Designing a nanobody against an actinomycete luciferase domain-containing protein

The target, possibly one domain of this protein: MAAASRAMTQLVSWPDLVVARPSCGTGWALRSVRAEIAHFHSDRSADLHLTAGKIRRFENDLKDLSAIRLVPDSHWVTICLECDADIDLLLTLVSVALHAHQGCPDPGSVPPARCNDQHGGRARDFP

The starting nanobody: DVQLVESGGGLVHPGGSLRLSCAASGRTDDTIAMGWFRQAPGKDREFVAAISTNGYVTYYADSVQGRFTISRDNDKNSVYLQMNSLKPEDTAVYYCAALERVYYPSNNSNYDYWGRGTQVTVSS

The two are predicted to dock like this:
Amino acid sequence: MAAASRAMTQLVSWPDLVVARPSCGTGWALRSVRAEIAHFHSDRSADLHLTAGKIRRFENDLKDLSAIRLVPDSHWVTICLECDADIDLLLTLVSVALHAHQGCPDPGSVPPARCNDQHGGRARDFP
Amino acid sequence: DVQLVESGGGLVHPGGSLRLSCAASGRTDDTIAMGWFRQAPGKDREFVAAISTNGYVTYYADSVQGRFTISRDNDKNSVYLQMNSLKPEDTAVYYCAALERVYYPSNNSNYDYWGRGTQVTVSS
């Protein structure tokens, strides 16, 4: 069974998550009452709505993890799912994302966050 | 900082059960996971089990899978390890640990905070 499907099997059992159509239109989404939390666009990756604050807090850790791809100015990270350890990492980070969205104030003027898929999860080349 | 206090260790016969508790206090808002590690005399510290902060993700070493259950009480910042079907090879000092950095909770022993440990002895 593909890694993304194994992760999804566990995540759909979480009471805080529901399956939804992703706002980007591709693949599967998991959402909380507050936000889209994860998008699965393929069997081998996921985009995770960690928030800008959590990405900033964990930036050094995230850069050191080969499974993680950071996109400049994104509120989402992309995780590559090659093995069971990557699934464990994804599940842990979904827990972090859920916590990050629970205390979110109503920003009113904050633009909607977009997942990384419309750009293929790729960062721009270095200038 | 996070302070961790373990309890519940003791002497038990093979096949018996024990429940370990770990109470966390201090600045726990940044904790991503909590876990249990153990160290037998003359051996390296080894991973036993971990649980994510929201309680939904659990991780187990192969040697304890199916016998040990980790759980947490979010209201009390406490983590528990129910140990069933205990064997003499489970004899060790058990340490509670807290992770604030993004690492693999089951495959990475880079935990930031550690308790002082509680002794578990399984013998006839």

The site is mostly helical. On the target, Phe58, Leu93 and Val96 form a hydrophobic patch beside a charged stretch running from Lys54 and Arg57 to Asp61 and Asp64, and a loop adds Trp14, Pro15 and Asp16. Numbering is sequential along each chain, with no antibody scheme. All structures and outcomes here come from computation, not experiment. Each mutant edits the nanobody and is compared with the parent sequence, meaning the best design so far.

The first mutant is Y56M in CDR2, where Tyr56 rests against the target's Trp14, Pro15 and Asp16 and hydrogen bonds to Asp16. Predicted binding is about the same, so the parent sequence stays. Met56 keeps Trp14 and Pro15 but lets go of Asp16, which suggests that this hydrogen bond is dispensable.

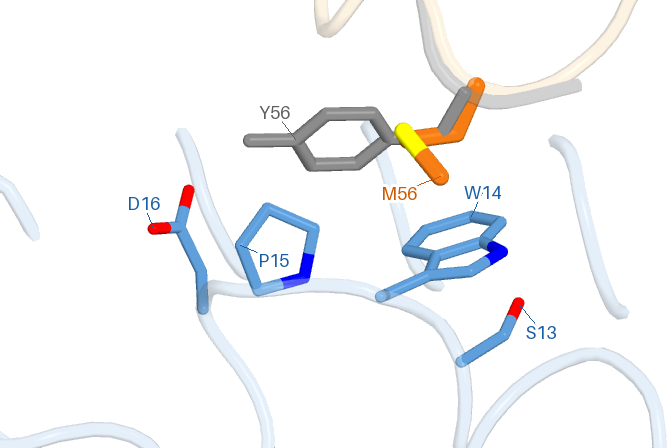
Y56M, with the old side chain gray, the new one orange and target residues Trp14, Pro15 and Asp16 blue. Dashes in these pictures mark polar contacts in a single prediction; the discussion ignores those that don't recur across predictions.

V102R changes a CDR3 valine that lies against the target's Phe58 and Leu93 while its backbone hydrogen bonds to Asp61. By the model, this mutant is far less likely to bind, and it is dropped. No reliable pose emerges, probably because a long, charged side chain is costly to bury against a hydrophobic patch.

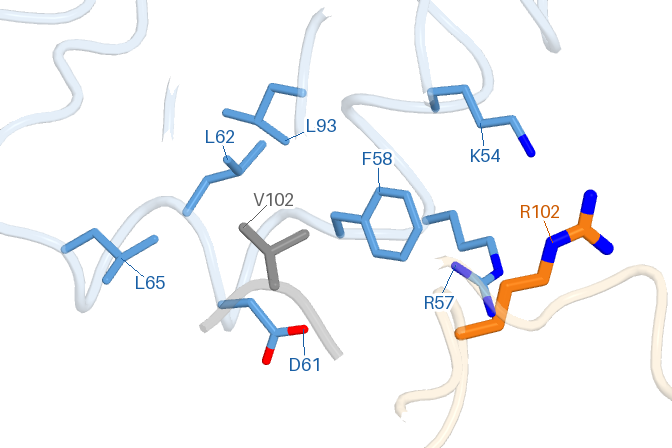
V102R overlaid on the parent's pose, with target Phe58, Asp61 and Leu93.

Next come N54T, Y56V and Y104I together. The binder's Asn54 hydrogen bonds to target Ser95, its Tyr56 covers the Trp14 loop, and its Tyr104 touches target Leu65, Ala85 and Leu89. Predicted binding is much weaker, and none of the edits is kept. The nanobody cannot be placed with confidence, so there are no contacts to show which edit is responsible.

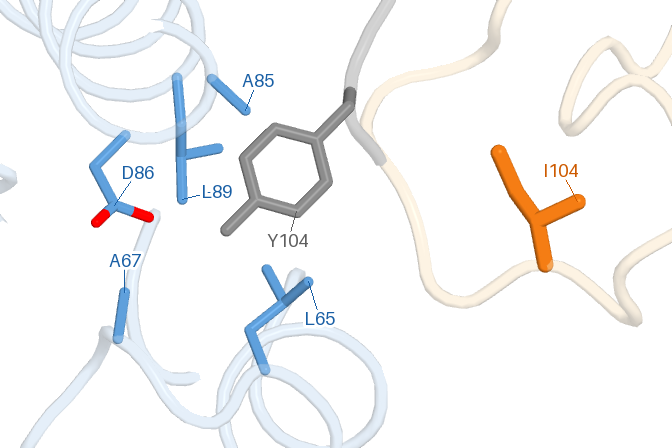
Y104I overlaid on the parent's pose, with target Leu65, Ala85 and Leu89.

T53W replaces a CDR2 threonine that only grazes the target's Ser95. The modelled interface improves, and Trp53 joins the parent sequence. Its large ring reaches the target's His99 and Gln102, likely covering surface that threonine is too small to use. Salt bridges also appear from binder Asp30 to target Lys54 and from binder Glu100 to target Arg57.

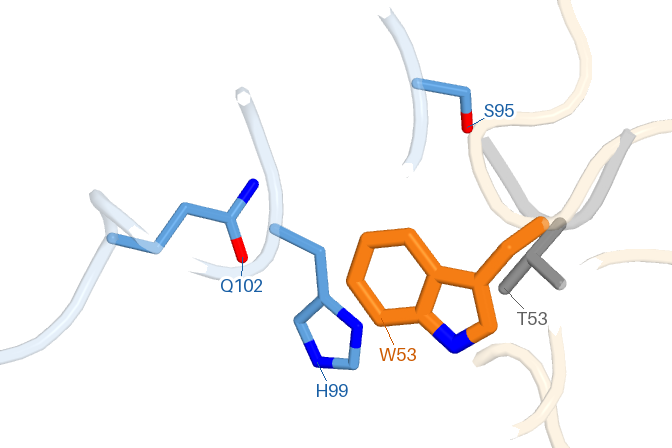
T53W beside target Ser95, His99 and Gln102.

In CDR3, R101S shortens an arginine that lies against the target's Asp61. Predicted binding is weaker, so Arg101 stays. Serine hardly reaches Asp61, and the binder's Trp53 loses touch with target Gln102. A long, positive side chain presumably suits this acidic spot better.

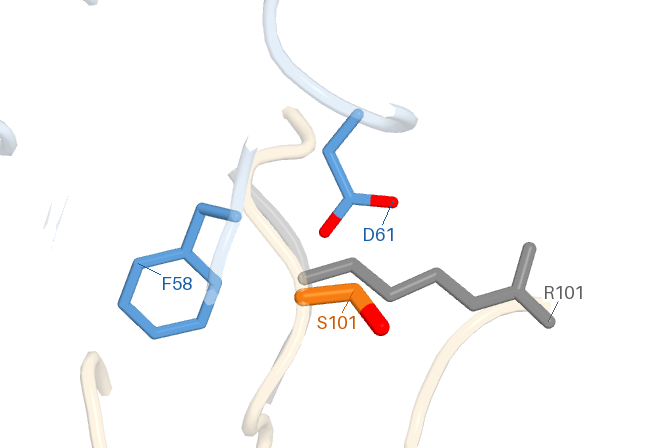
R101S near target Phe58 and Asp61.

V102L alters the valine that now touches the target's Phe58, Leu62 and Leu93. The modelled interface is essentially level, and valine is retained. Leucine keeps those contacts and the backbone bond to Asp61, although the two recently gained salt bridges disappear. The patch seems to tolerate a little more bulk if it is hydrophobic.

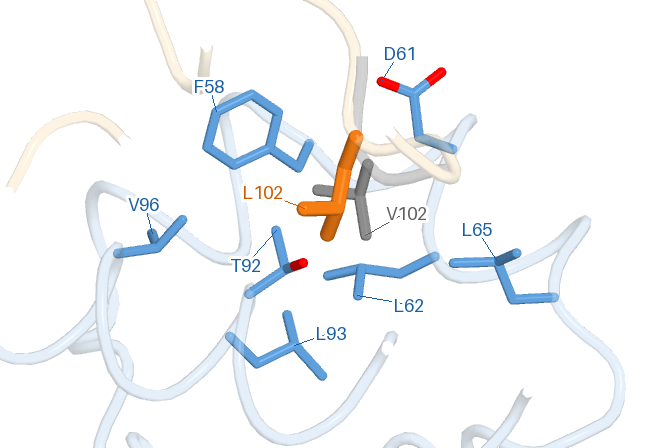
V102L among target Phe58, Asp61, Leu62 and Leu93.

W53Q and Y59R are tried as a pair. Trp53 sits against the target's His99 and Gln102, while Tyr59 hydrogen bonds to the target's Thr92 and Asp88 backbone. The modelled interface deteriorates, and both edits are discarded. Gln53 only brushes Ser95 and His99, Arg59 finds no lasting partner, and the nanobody shifts. Losing either aromatic side chain could account for this.

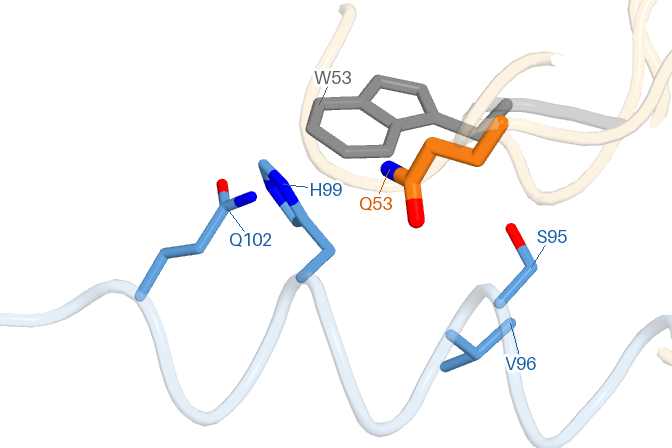
W53Q with target Ser95, His99 and Gln102.

Y104S removes a CDR3 ring that leans on the target's Ala85 and Leu89. Predicted binding is stronger, and Ser104 is carried forward. Serine makes no stable contact itself, but binder Trp53 gains a hydrogen bond to target His99, and binder Val102 and Tyr103 settle against target Asp61. Other contacts are lost, so the cause is unclear; the smaller residue may let the loop seat better.

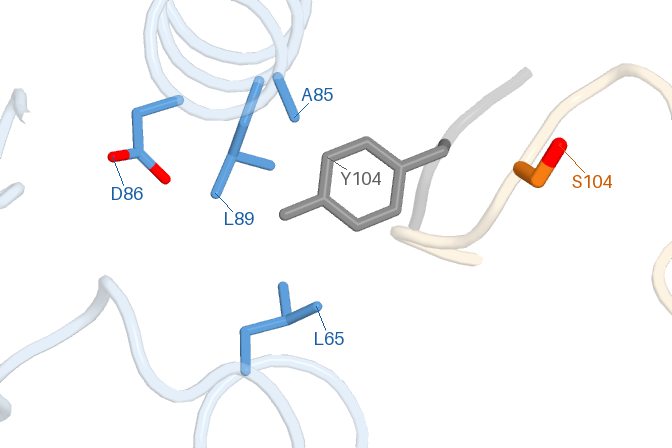
Y104S near target Leu65, Ala85 and Leu89.

Another mutant combines D29Y, N54H and Y59T. In the parent sequence, Asp29 makes a backbone hydrogen bond with target Lys54, Asn54 bonds to target Ser95, and Tyr59 to target Thr92. The model finds this one far less likely to bind, and it is set aside. Tyr29 moves to target His99, His54 touches target Trp14 and keeps a bond to Ser95 but loses the backbone one, and Thr59 falls out of contact. The lost hydrogen bonds may add up, though no single edit can be blamed.

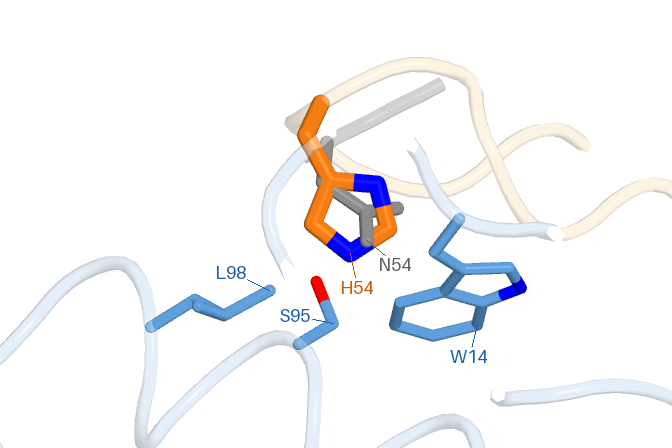
N54H beside target Trp14, Ser95 and Leu98.

D30Q neutralizes a CDR1 aspartate that forms salt bridges with the target's Lys54 and Arg57. Predicted binding weakens sharply, so Asp30 remains. Glutamine still hydrogen bonds to Arg57 but cannot form either salt bridge, and several hydrogen bonds elsewhere vanish. The negative charge itself appears to matter here.

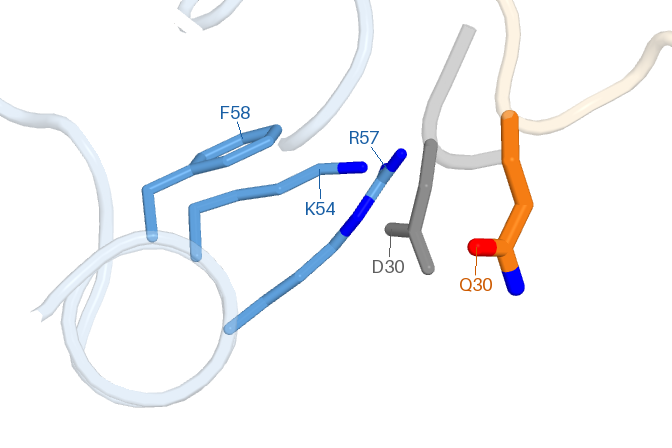
D30Q facing target Lys54, Arg57 and Phe58.

With Y56L, the edit falls on the tyrosine now resting on the target's Trp14 and Pro15. The modelled interface deteriorates, and the parent sequence is unchanged. Leucine holds Trp14 but misses Pro15. Methionine reached both without penalty in the earlier background, so spanning the pair may matter more than being aromatic.

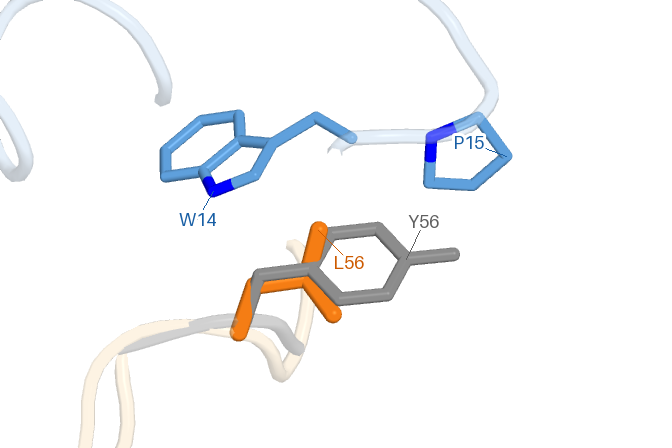
Y56L against target Trp14 and Pro15.

T28I and D29Y change neighbors in CDR1, where Thr28 skims target His99 and Asp29 has its backbone bond with target Lys54. Predicted binding is much weaker, and neither edit is kept. Ile28 has no consistent contact, Tyr29 makes a backbone bond with His99 instead, and binder Asp30 loses its bridge to Lys54. Both mutants containing Tyr29 draw it toward His99, hinting that it displaces the loop, but it is never tested alone.

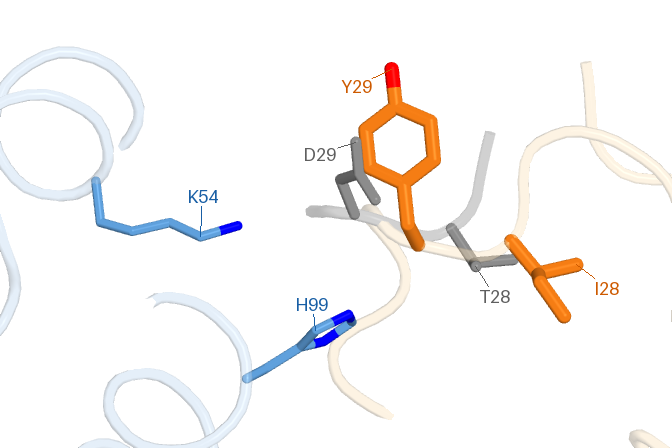
T28I and D29Y with target Lys54 and His99.

E100R reverses the charge of a CDR3 glutamate paired with the target's Arg57. The modelled interface deteriorates greatly, so Glu100 stays. Arg100 makes a backbone hydrogen bond with Arg57 but brings two positive charges close together, most likely turning attraction into repulsion.

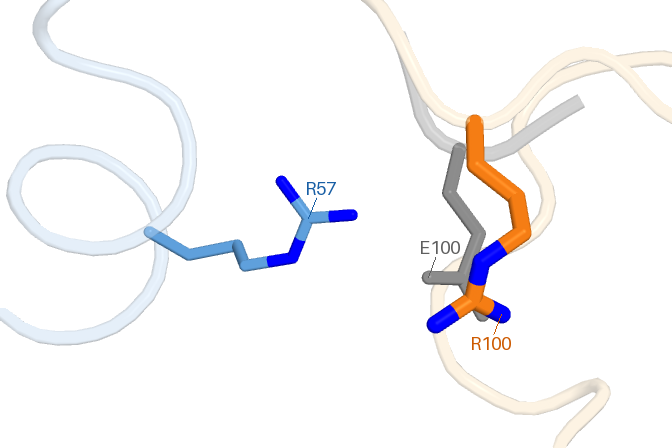
E100R next to target Arg57.

D29S and I32V trim two CDR1 residues: Asp29, with its backbone bond to target Lys54, and Ile32, which lies on target Phe58 and Val96. By the model this mutant is more likely to bind, and it becomes the parent sequence. Ser29 and Val32 keep the same partners, so the contacts do not explain the gain or assign it to either edit.

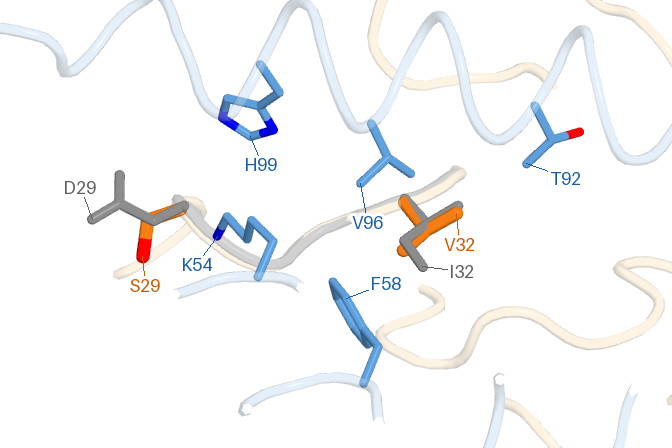
D29S and I32V with target Lys54, Phe58 and Val96.

A33E, Y56H and Y103R span all three CDRs. Ala33 has no regular contact, Tyr56 covers target Trp14 and Pro15, and Tyr103 hydrogen bonds to target Asp61 and Asp64. Predicted binding is stronger, and all three edits are kept. Glu33 just reaches target Thr92, His56 still spans Trp14 and Pro15, and Arg103 forms salt bridges with both aspartates. That charge pairing is a plausible contributor, but no mutant isolates it.

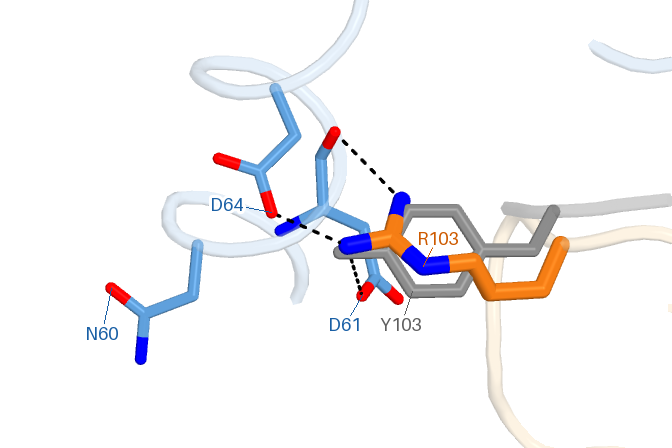
Y103R beside target Asn60, Asp61 and Asp64.

The best design overall carries D29S, I32V, A33E, T53W, Y56H, Y103R and Y104S. Its interface is modelled with confidence, and its predicted binding is far stronger than the starting nanobody's.

Its sequence is: DVQLVESGGGLVHPGGSLRLSCAASGRTSDTVEMGWFRQAPGKDREFVAAISWNGHVTYYADSVQGRFTISRDNDKNSVYLQMNSLKPEDTAVYYCAALERVRSPSNNSNYDYWGRGTQVTVSS

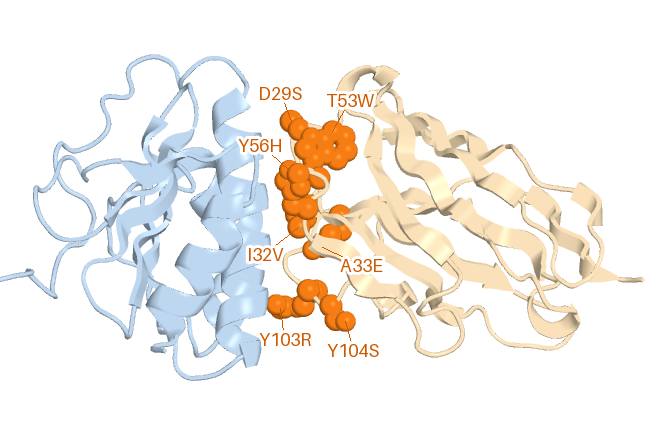
The final complex, with the target pale blue, the nanobody pale orange and side chains that differ from the start as orange spheres.

Against this target, the predictions favor matched charges around a hydrophobic center. The binder's acidic Asp30 and Glu100 meet the target's Lys54 and Arg57, while its basic Arg101 and Arg103 meet the target's Asp61 and Asp64. Between them, modest aliphatic side chains at binder positions 32 and 102 cover the target's Phe58, Leu93 and Val96.

Around that center, the model favors a binder with tryptophan at 53 against target His99 and a residue at 56 that reaches both target Trp14 and Pro15. The best design also keeps binder Asn54 and Tyr59 hydrogen bonded to target Ser95 and Thr92, and serine suffices at binder positions 29 and 104. The changes to avoid in the binder are neutralizing position 30, making 100 positive, cutting 101 back to serine and putting arginine at 102, along with leucine at 56 and, less certainly, a bulky ring at 29.